# Swapping side chains on a minibinder against a Tli4 family protein

The target was a T6SS immunity protein of the Tli4 family, from Burkholderia.

Target sequence: MIGGKPFPGFDATLSVALVPGTPSVFVVKLRESVDIDQQASLLDGLPAFEIQLKSLTGRYKILRKGKRQFAGMQAEELLMAISEDGVQKYHFYLLAPGVERDLSKPHTAIQLLFGAAPDSITSASEATSPVNEAQAIQAWDTVLNSFHYRGPSTK

Starting minibinder: MKKKITFEFPLTVFAPDAGYYLKVSVRPNGDDDDDTDVNVVVVLGDDDKGVYPVPAKLGDKTVIVYLYIVSYDDDTKTLTLRVVIVIVD

Folding the sequences together gives this model.
């Protein structure tokens, strides 16, 4: 019975185009954490995702995966580089399940995405990442190391 | 009754002479049809800090989003943003 909580959940999405006119976006999705979120895991899904990647793209690498601290919460991160048909992509993900009914520690999903699949309108040169791997990792670490909810926990 | 979420984070700026688009949407219980989108173009080097209220409805609630440009550090190419989401019953 998920609906036994006294306050209905909400979600909020912030999107920022990092290099305007290019396939580059930073996304924060947050909401009040509920009971079923306490068992959510980004990395539990990775083996199935890798099977799909090996069957479809053939060229990817995991730049980083593991648990980390994020905004005072336990989180998982997964950083991938995917290369296909002249397009370089960097797809970085964070999932923090949050703490049930504690808006100071909300359920948080973060994405940093460089590069996109080409289509009938977008060529490979337009679809490829506007930044290199080191720049993408630095941008990720810059945001995640300092991202925080409310003021410092020691106030 | 008022509930508030505030978060702050730094972003690396790769194209400091270009505008930035910020899109903030708030959805009740994941319903995409009821969100409100605000597109904000941030021009780096502007000393004016802005508050960008986005009045929206979240079911029977009023939602206000405030976006603050906290700082820009040109030496590190880092833009620090603060977002305040207020839910008013």
């Amino acid at each position: 019975m998920i609906g036994g909580k006294p306050f209905p959940g909400f979600d909020a999405t912030l999107s920022v185009a990092l290099v305007p006119g290019t396939p580059s976006v930073f996304v924060v999705k947050l909401r009040e954490s509920v009971d079923i979120d306490q068992q959510a895991s980004l990395l539990d899904g990775l083996p199935a995702f890798e099977i799909q990647l090996k069957s479809l793209t053939g060229r990817y690498k995991i730049l980083r995966k593991g648990k980390r601290q994020f905004a005072g919460m336990q989180a998982e991160e997964l950083l991938m580089a995917i290369s296909e048909d002249g397009v370089q992509k960097y797809h970085f993900y964070l999932l923090a399940p949050g703490v049930e009914r504690d808006l100071s520690k909300p359920h948080t999903a973060i994405q940093l995405l460089f590069g996109a699949a080409p289509d009938s309108i977008t060529s490979a040169s337009e679809a490829t990442s506007p930044v290199n791997e080191a720049q993408a990792i630095q941008a990720w670490d810059t945001v995640l190391n300092s991202f925080h909810y409310r003021g410092p926990s020691t106030k | 009754m008022k509930k508030k979420i505030t978060f702050e984070f730094p972003l690396t700026v790769f194209a400091p002479d270009a505008g930035y688009y910020l899109k903030v949407s708030v959805r009740p219980n994941g319903d995409d049809d009821d969100d409100t989108d605000v597109n904000v173009v941030v021009v780096l080097g502007d000393d004016d800090k802005g508050v960008y209220p986005v009045p929206a409805k979240l079911g029977d609630k009023t939602v206000i989003v405030y976006l603050y440009i906290v700082s820009y550090d040109d030496d590190t190419k880092t833009l620090t943003l603060r977002v305040v989401i207020v839910i008013v019953d």

All structures and binding outcomes here were predicted by computer, not measured.

## Round 1: F9Y, Y21F, V26W, I85V

Binder Phe9 rested against target Leu14, Phe26 and Phe147, and binder Tyr21 paired its backbone with target Ala17. The binder's Val26 and Ile85 only grazed target Ala12.

The swaps were expected to reduce affinity sharply. The model could not place the variant reliably, leaving no contacts to explain why.

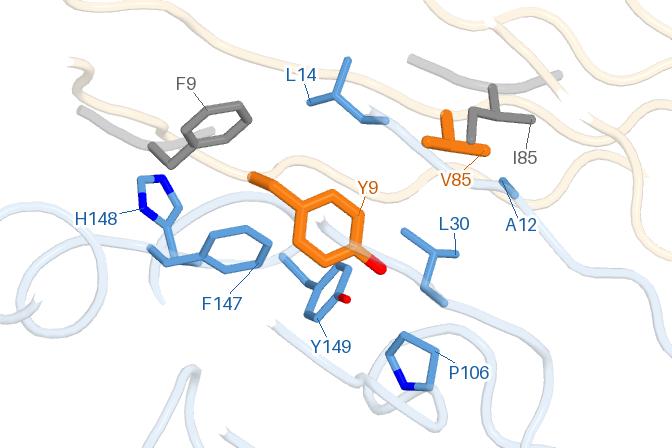
F9Y and I85V overlaid on the parent's pose near target Ala12, Leu14 and Phe147, with old side chains gray, new ones orange and target residues blue. Only one of the repeated predictions is pictured each time, with dashes for its possible hydrogen bonds; the text goes by what most predictions agree on, which may be fewer bonds.

## Round 2: F9S, P10I, N29W

Next to binder Phe9, Pro10 lay against Thr142, Val143 and Ser146 of a target helix. Binder Asn29 skimmed target Pro8, Gly9 and Phe10.

This variant was a far poorer predicted binder, with no dependable pose. Losing the phenyl ring may have uncovered a hydrophobic patch, though no swap was tested alone.

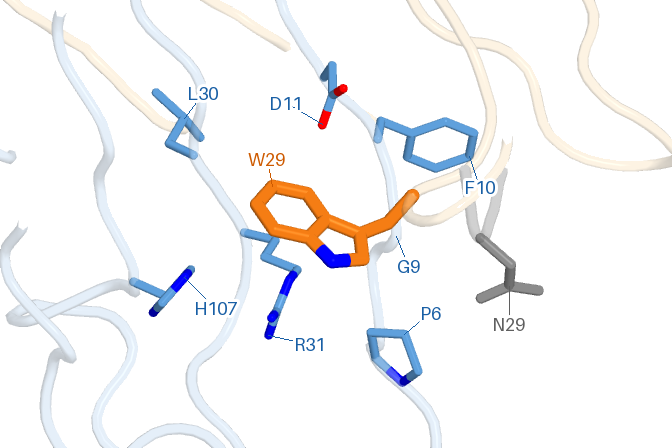
N29W near target Gly9, Phe10 and Arg31.

## Round 3: K3F, E8Y, L22M, K23L

Binder Lys3 touched target Leu103, and binder Leu22 met target Val16. The binder's Glu8 and Lys23 made backbone hydrogen bonds with target His148 and Ser15, respectively.

By the model, binding became much less likely. The placement was again uncertain, so the cause stayed unclear.

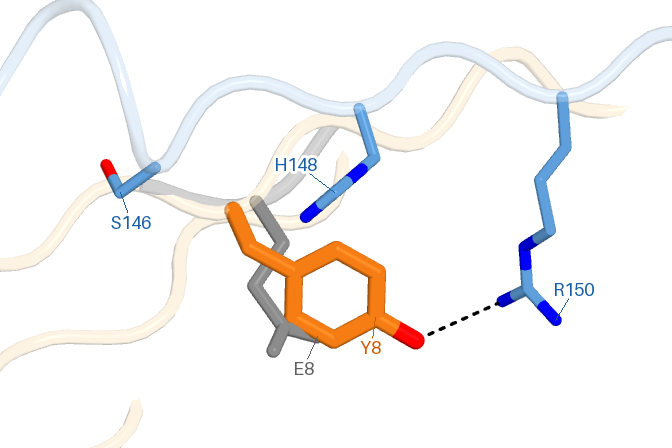
E8Y beside target Ser146, His148 and Arg150.

## Round 4: T6E, P10N, N29E, D89N

Binder Thr6 paired its backbone with target Arg150. Elsewhere on the binder, Pro10 leaned on the target helix, Asn29 made only glancing contact, and Asp89 had no lasting partner.

The combination was expected to enhance affinity and became the parent sequence.

Binder Glu6 added a salt bridge to target Arg150, and binder Asn10 made a backbone hydrogen bond to target Ser146. Binder Glu29 gained a backbone bond with target Gly9, a salt bridge with target Arg31 and a hydrogen bond to target Ser33. Binder Lys3 also paired with target Glu32. Matching charges and longer backbone pairing probably helped, but their shares could not be separated.

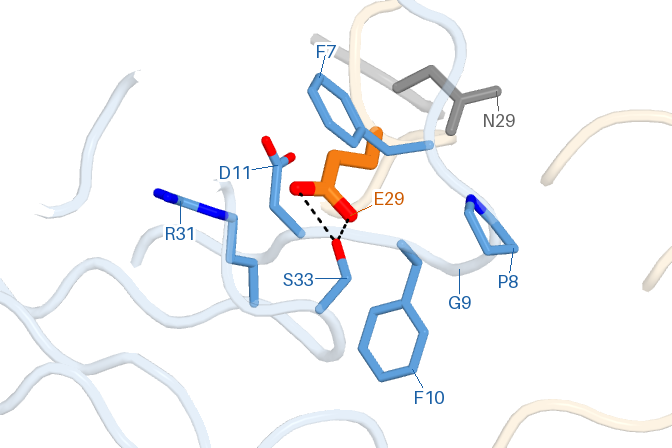
N29E among target Gly9, Arg31 and Ser33.

## Round 5: F9D, A15G, K23M

Binder Phe9 occupied its hydrophobic patch, binder Ala15 brushed target Val19 and Pro20, and binder Lys23 paired with target Ser15.

These swaps were computed to be highly unfavorable. Binder Asp9 found hydrogen bonds to target Ser146 and Phe147 but left Leu14 and Phe26, while binder Met23 lost the backbone pairing. The new bonds probably could not repay the cost of putting a charge among nonpolar groups.

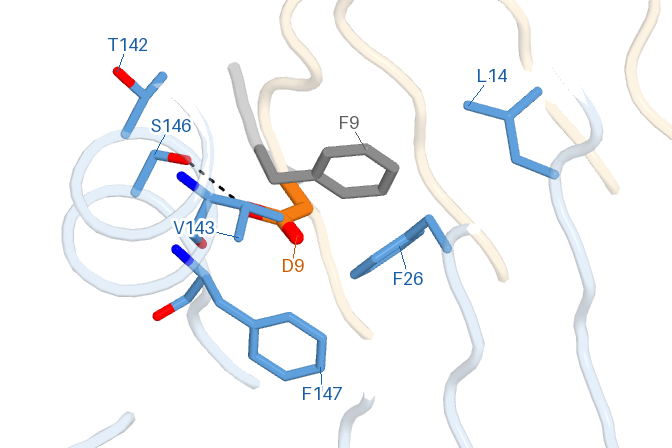
F9D with target Leu14, Phe26, Ser146 and Phe147.

## Round 6: F7L, F9I, Y20W, R82M

Binder Phe7, alongside Phe9, covered target Leu14, Leu30, Phe147 and Tyr149. Binder Tyr20 touched target Val16, and binder Arg82 sat against the similarly charged target Arg150.

Predicted affinity fell steeply. Neither Leu7 nor Ile9 of the binder reached target Leu14, and Leu7 also lost target Leu30. Binder Trp20 made little contact, and Met82 none that persisted. Shrinking both aromatic residues likely outweighed any relief from charge repulsion.

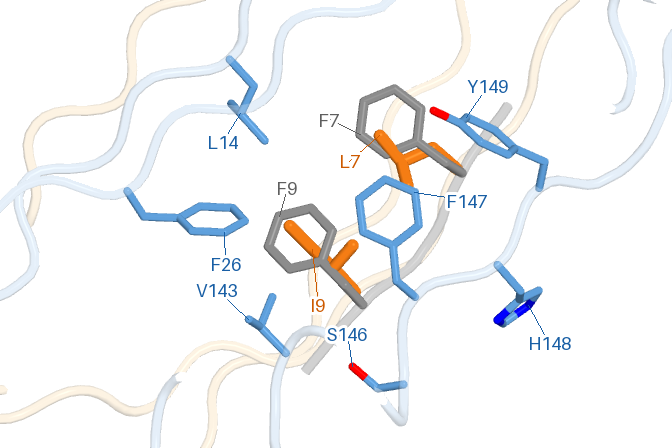
F7L and F9I facing target Leu14, Phe26, Phe147 and Tyr149.

## Round 7: K3R, V26K, R82K

Binder Lys3 formed a salt bridge with target Glu32, binder Val26 rested on target Phe10, and binder Arg82 neighbored target Arg150.

The result was a poorer predicted binder. Binder Arg3 kept the bridge, but Lys82 disengaged and Lys26 left target Phe10. Binder Glu29 lost that contact too, along with its bond to target Gly9. A charge at position 26 may have unsettled this end of the strand.

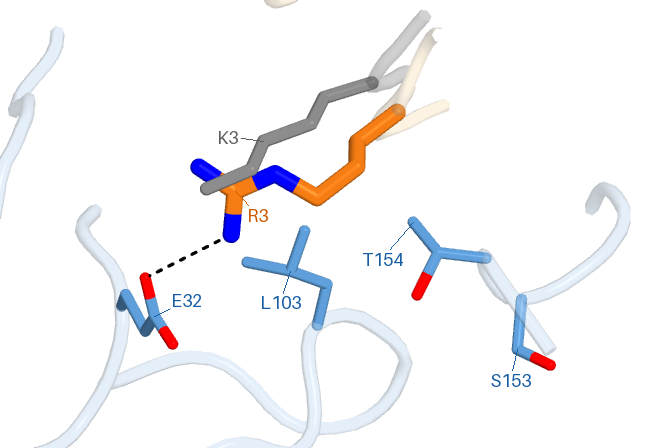
K3R next to target Glu32 and Leu103.

## Round 8: Y21L, P28F, I85N

Binder Tyr21 held target Ala17 through its backbone, while the binder's Pro28 and Ile85 made only faint contact.

The model rated this variant less likely to bind. Binder Leu21 preserved the backbone bond, and binder Phe28 and Asn85 reached target Gly9 and Phe10, respectively. However, the salt bridge to target Glu32 and the backbone bond to target Gly9 disappeared, perhaps costing more than the new packing returned.

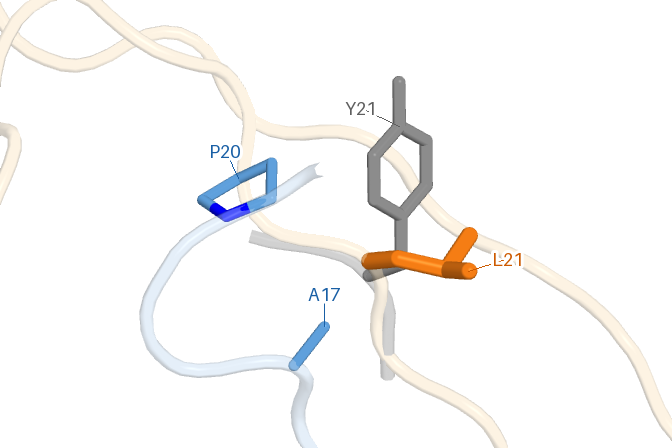
Y21L near target Ala17 and Pro20.

## Round 9: F9I, Y21L, V83G

Target Leu14 lay against binder Phe9 and at the limit of binder Val83's reach. Binder Tyr21 paired with target Ala17.

The set was computed to be unfavorable. Binder Leu21 again kept its bond, but Ile9 and Gly83 missed target Leu14, and the bridge to target Glu32 was lost. Two smaller side chains plausibly loosened the hydrophobic center, even though binder Leu67 now met target Leu14.

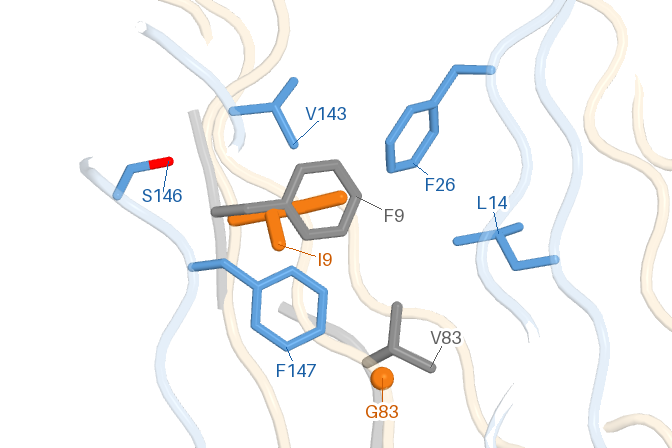
F9I and V83G with target Leu14, Phe26 and Phe147.

## Round 10: F14D, S25N, L58V

Binder Phe14 nestled among target Val19, Phe114, Val131 and Ala139. Binder Ser25 paired with target Thr13, and binder Leu58 touched target Phe10.

Expected affinity was essentially unchanged, and the parent sequence stayed. Binder Asp14 gave up most of the ring's contacts but gained a backbone bond with target Leu18. Binder Asn25 bonded to target Asp11, while binder Val58 lost contact. New hydrogen bonds may have offset the lost packing.

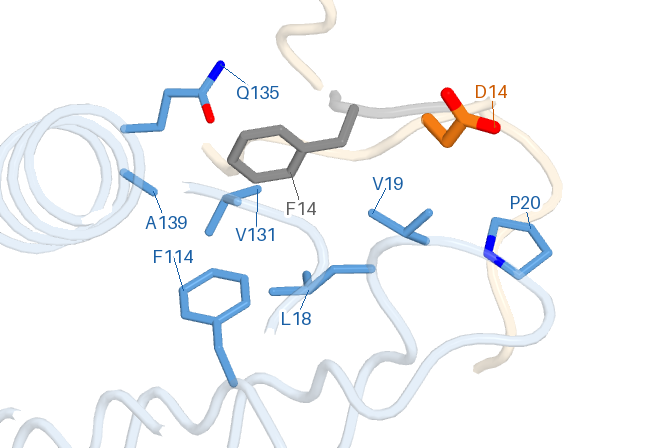
F14D amid target Leu18, Val19, Phe114 and Val131.

## Round 11: L11P, L22D, E29A

The binder's Leu11 and Leu22 together covered target Leu14, Val16, Leu18 and Phe26. Binder Glu29 bonded with target Gly9, Arg31 and Ser33.

A much poorer predicted binder resulted. Binder Pro11 and Asp22 scarcely reached the target, and Ala29 kept only a contact with target Phe10. Losing both packing and polar bonds was the likely cause, and proline, lacking an amide hydrogen, may also have disturbed its strand.

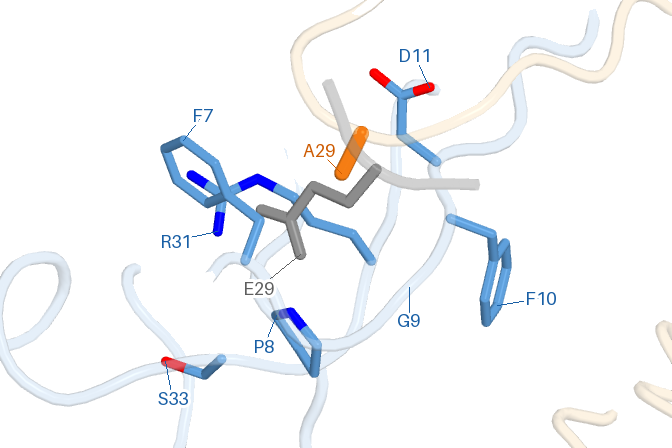
E29A beside target Gly9, Phe10, Arg31 and Ser33.

## Round 12: E8Q, V26P, I85E

Binder Glu8 formed a salt bridge with target Arg150, binder Val26 met target Phe10, and binder Ile85 grazed target Ala12.

These swaps were expected to reduce affinity. Neutral binder Gln8 kept its backbone bond but lost the bridge. Binder Pro26 left target Phe10, although binder Glu85 hydrogen-bonded to that residue's backbone. The links to target Glu32 and Gly9 also broke, so several losses probably contributed.

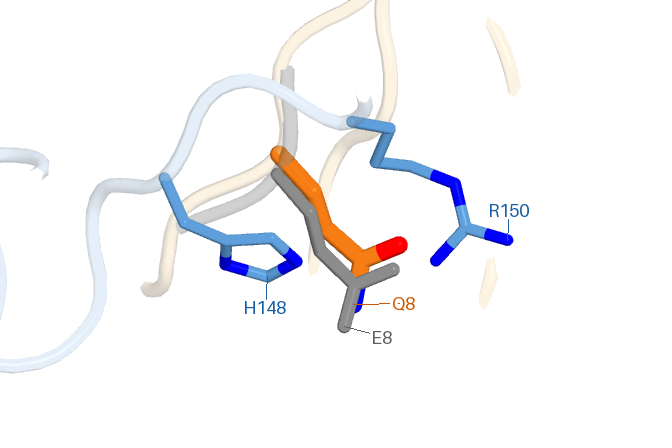
E8Q with target His148 and Arg150.

## Round 13: F14M, R27Y, I85M

Binder Phe14 sat in its nonpolar cluster, binder Arg27 paired with target Asp11, and binder Ile85 lay near target Ala12.

Binding was less likely, by the model. Binder Met14 retained target Phe114 and Val131 but lost Val19 and Ala139. Binder Tyr27 kept its pairing, and Met85 reached target Ala12 and Leu30. Unlike aspartate, methionine at 14 brought no compensating hydrogen bond, which may have mattered, as may the loss of the bond to target Gly9.

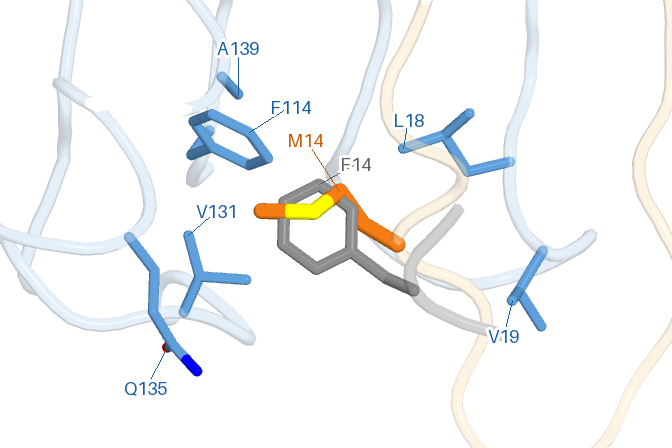
F14M among target Val19, Phe114, Val131 and Ala139.

## Round 14: L22D, K23R, V24L

Binder Leu22, Lys23 and Val24 ran along the target strand from Thr13 to Val16, supplying packing, a backbone bond and a light touch, respectively.

The computed effect was unfavorable. Binder Asp22 and Arg23 held no stable contacts, and Leu24 only skimmed target Val16. As in round 11, aspartate seemed ill suited to this nonpolar face.

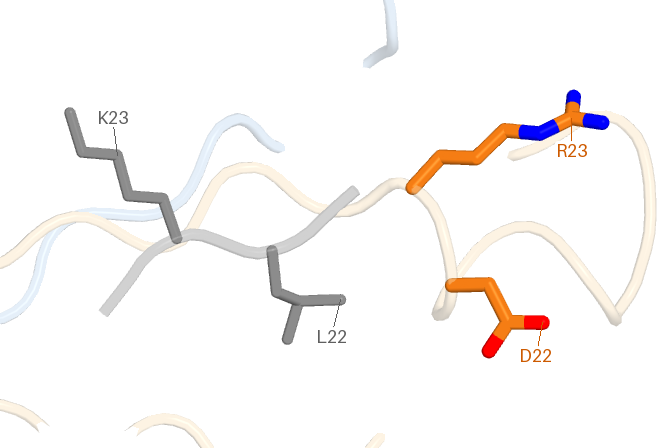
K23R and L22D, with the old binder overlaid on the new pose and no target residue near enough to draw.

## Round 15: N10L, Y20L, R27H

Binder Asn10 and Arg27 used their backbones to bond with target Ser146 and Asp11, respectively. Binder Tyr20 leaned on target Val16.

Predicted binding hardly moved, so the parent sequence was retained. Both bonds survived, consistent with their depending little on the side chain. Binder Leu20 lost contact, suggesting that the tyrosine had contributed little.

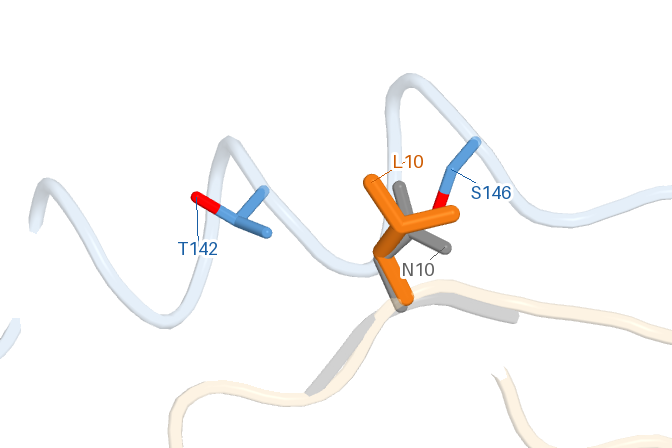
N10L near target Thr142 and Ser146.

## Round 16: Y20T, L22I, V65I

Binder Tyr20 and Leu22 shared target Val16, with Leu22 also touching target Leu14. Binder Val65 had no consistent target contact.

The variant was a better predicted binder, and all three swaps entered the parent sequence.

Binder Ile22 kept both partners, Thr20 made only light contact, and Ile65 stayed off the target. The binder's Ala15, Tyr21 and Leu58 gained packing against target Val19, Ala17 and Phe7, respectively. Beta-branched isoleucine suits strands and might have steadied this one, though the other swaps could equally have helped.

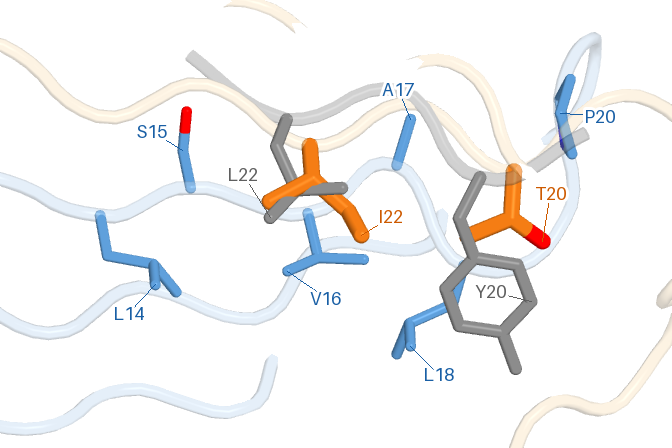
L22I and Y20T along target Leu14, Val16, Ala17 and Leu18.

## Round 17: E6Y, L11Y, A18Q, I85M

Binder Glu6 bridged to target Arg150, and binder Leu11 fitted against target Val16, Leu18 and Phe26. The binder's Ala18 and Ile85 made marginal contacts.

A large drop in affinity was predicted. Binder Tyr6 lost the salt bridge and Tyr11 lost target Phe26, while the binder's Thr12, Ala15 and Val24 also shed packing. Tyrosine may have been too bulky at 11, and new contacts from binder Gln18 and Met85 apparently did not compensate.

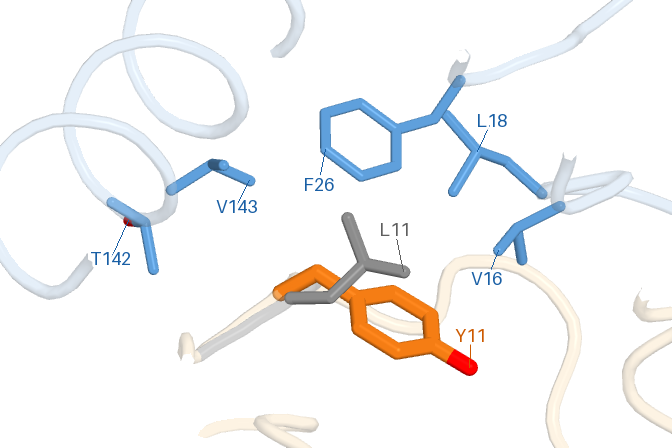
L11Y against target Val16, Leu18 and Phe26.

## The resulting design

The best design came from round 16 and carried T6E, P10N, N29E and D89N together with Y20T, L22I and V65I. It was a far better predicted binder than the starting sequence, with a confidently modelled interface.

Final sequence: MKKKIEFEFNLTVFAPDAGTYIKVSVRPEGDDDDDTDVNVVVVLGDDDKGVYPVPAKLGDKTVIIYLYIVSYDDDTKTLTLRVVIVIVN

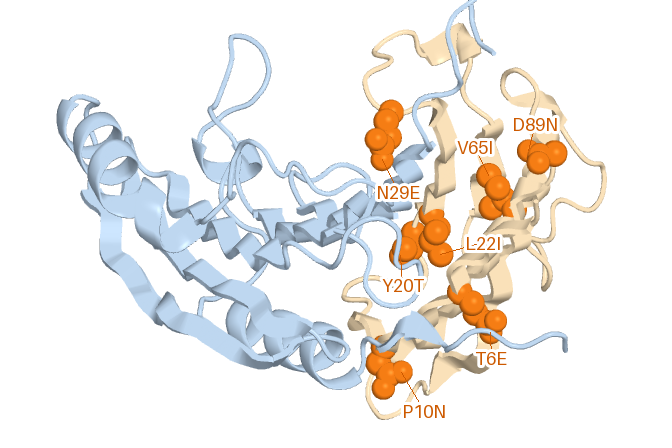
The whole final complex, with the target pale blue, the binder pale orange and side chains changed from the start as orange spheres.

## What this target wants from a binder

The predictions favored two binder strands pairing backbone to backbone with the target: positions 6 and 8 with target Arg150 and His148, and alternate positions from 21 to 29 with the target stretch from Ala17 to Gly9. Because swaps always came in groups, the side-chain preferences remained inferences.

At the center, the model preferred binder Phe7, Phe9 and Leu11, with isoleucine or leucine at 22, covering target Leu14, Val16, Phe26 and Phe147. Binder Ile5, Val26 and Ile87 supplied nonpolar cover for target Phe10.

At the edges, it favored binder glutamates at 6 and 8 opposite target Arg150, and a positive residue at 3 opposite target Glu32. Binder Glu29 kept its backbone bond and packing in the final design, although its salt bridge to target Arg31 did not persist. Binder positions 10, 20 and 27 appeared more tolerant, and Phe14 seemed replaceable when new hydrogen bonds accompanied the swap.

The predictions argued against shrinking Phe9, placing charges at binder positions 9, 22 or 26, putting proline at 11 or 26 or tyrosine at 11, and giving up the salt bridges to target Arg150.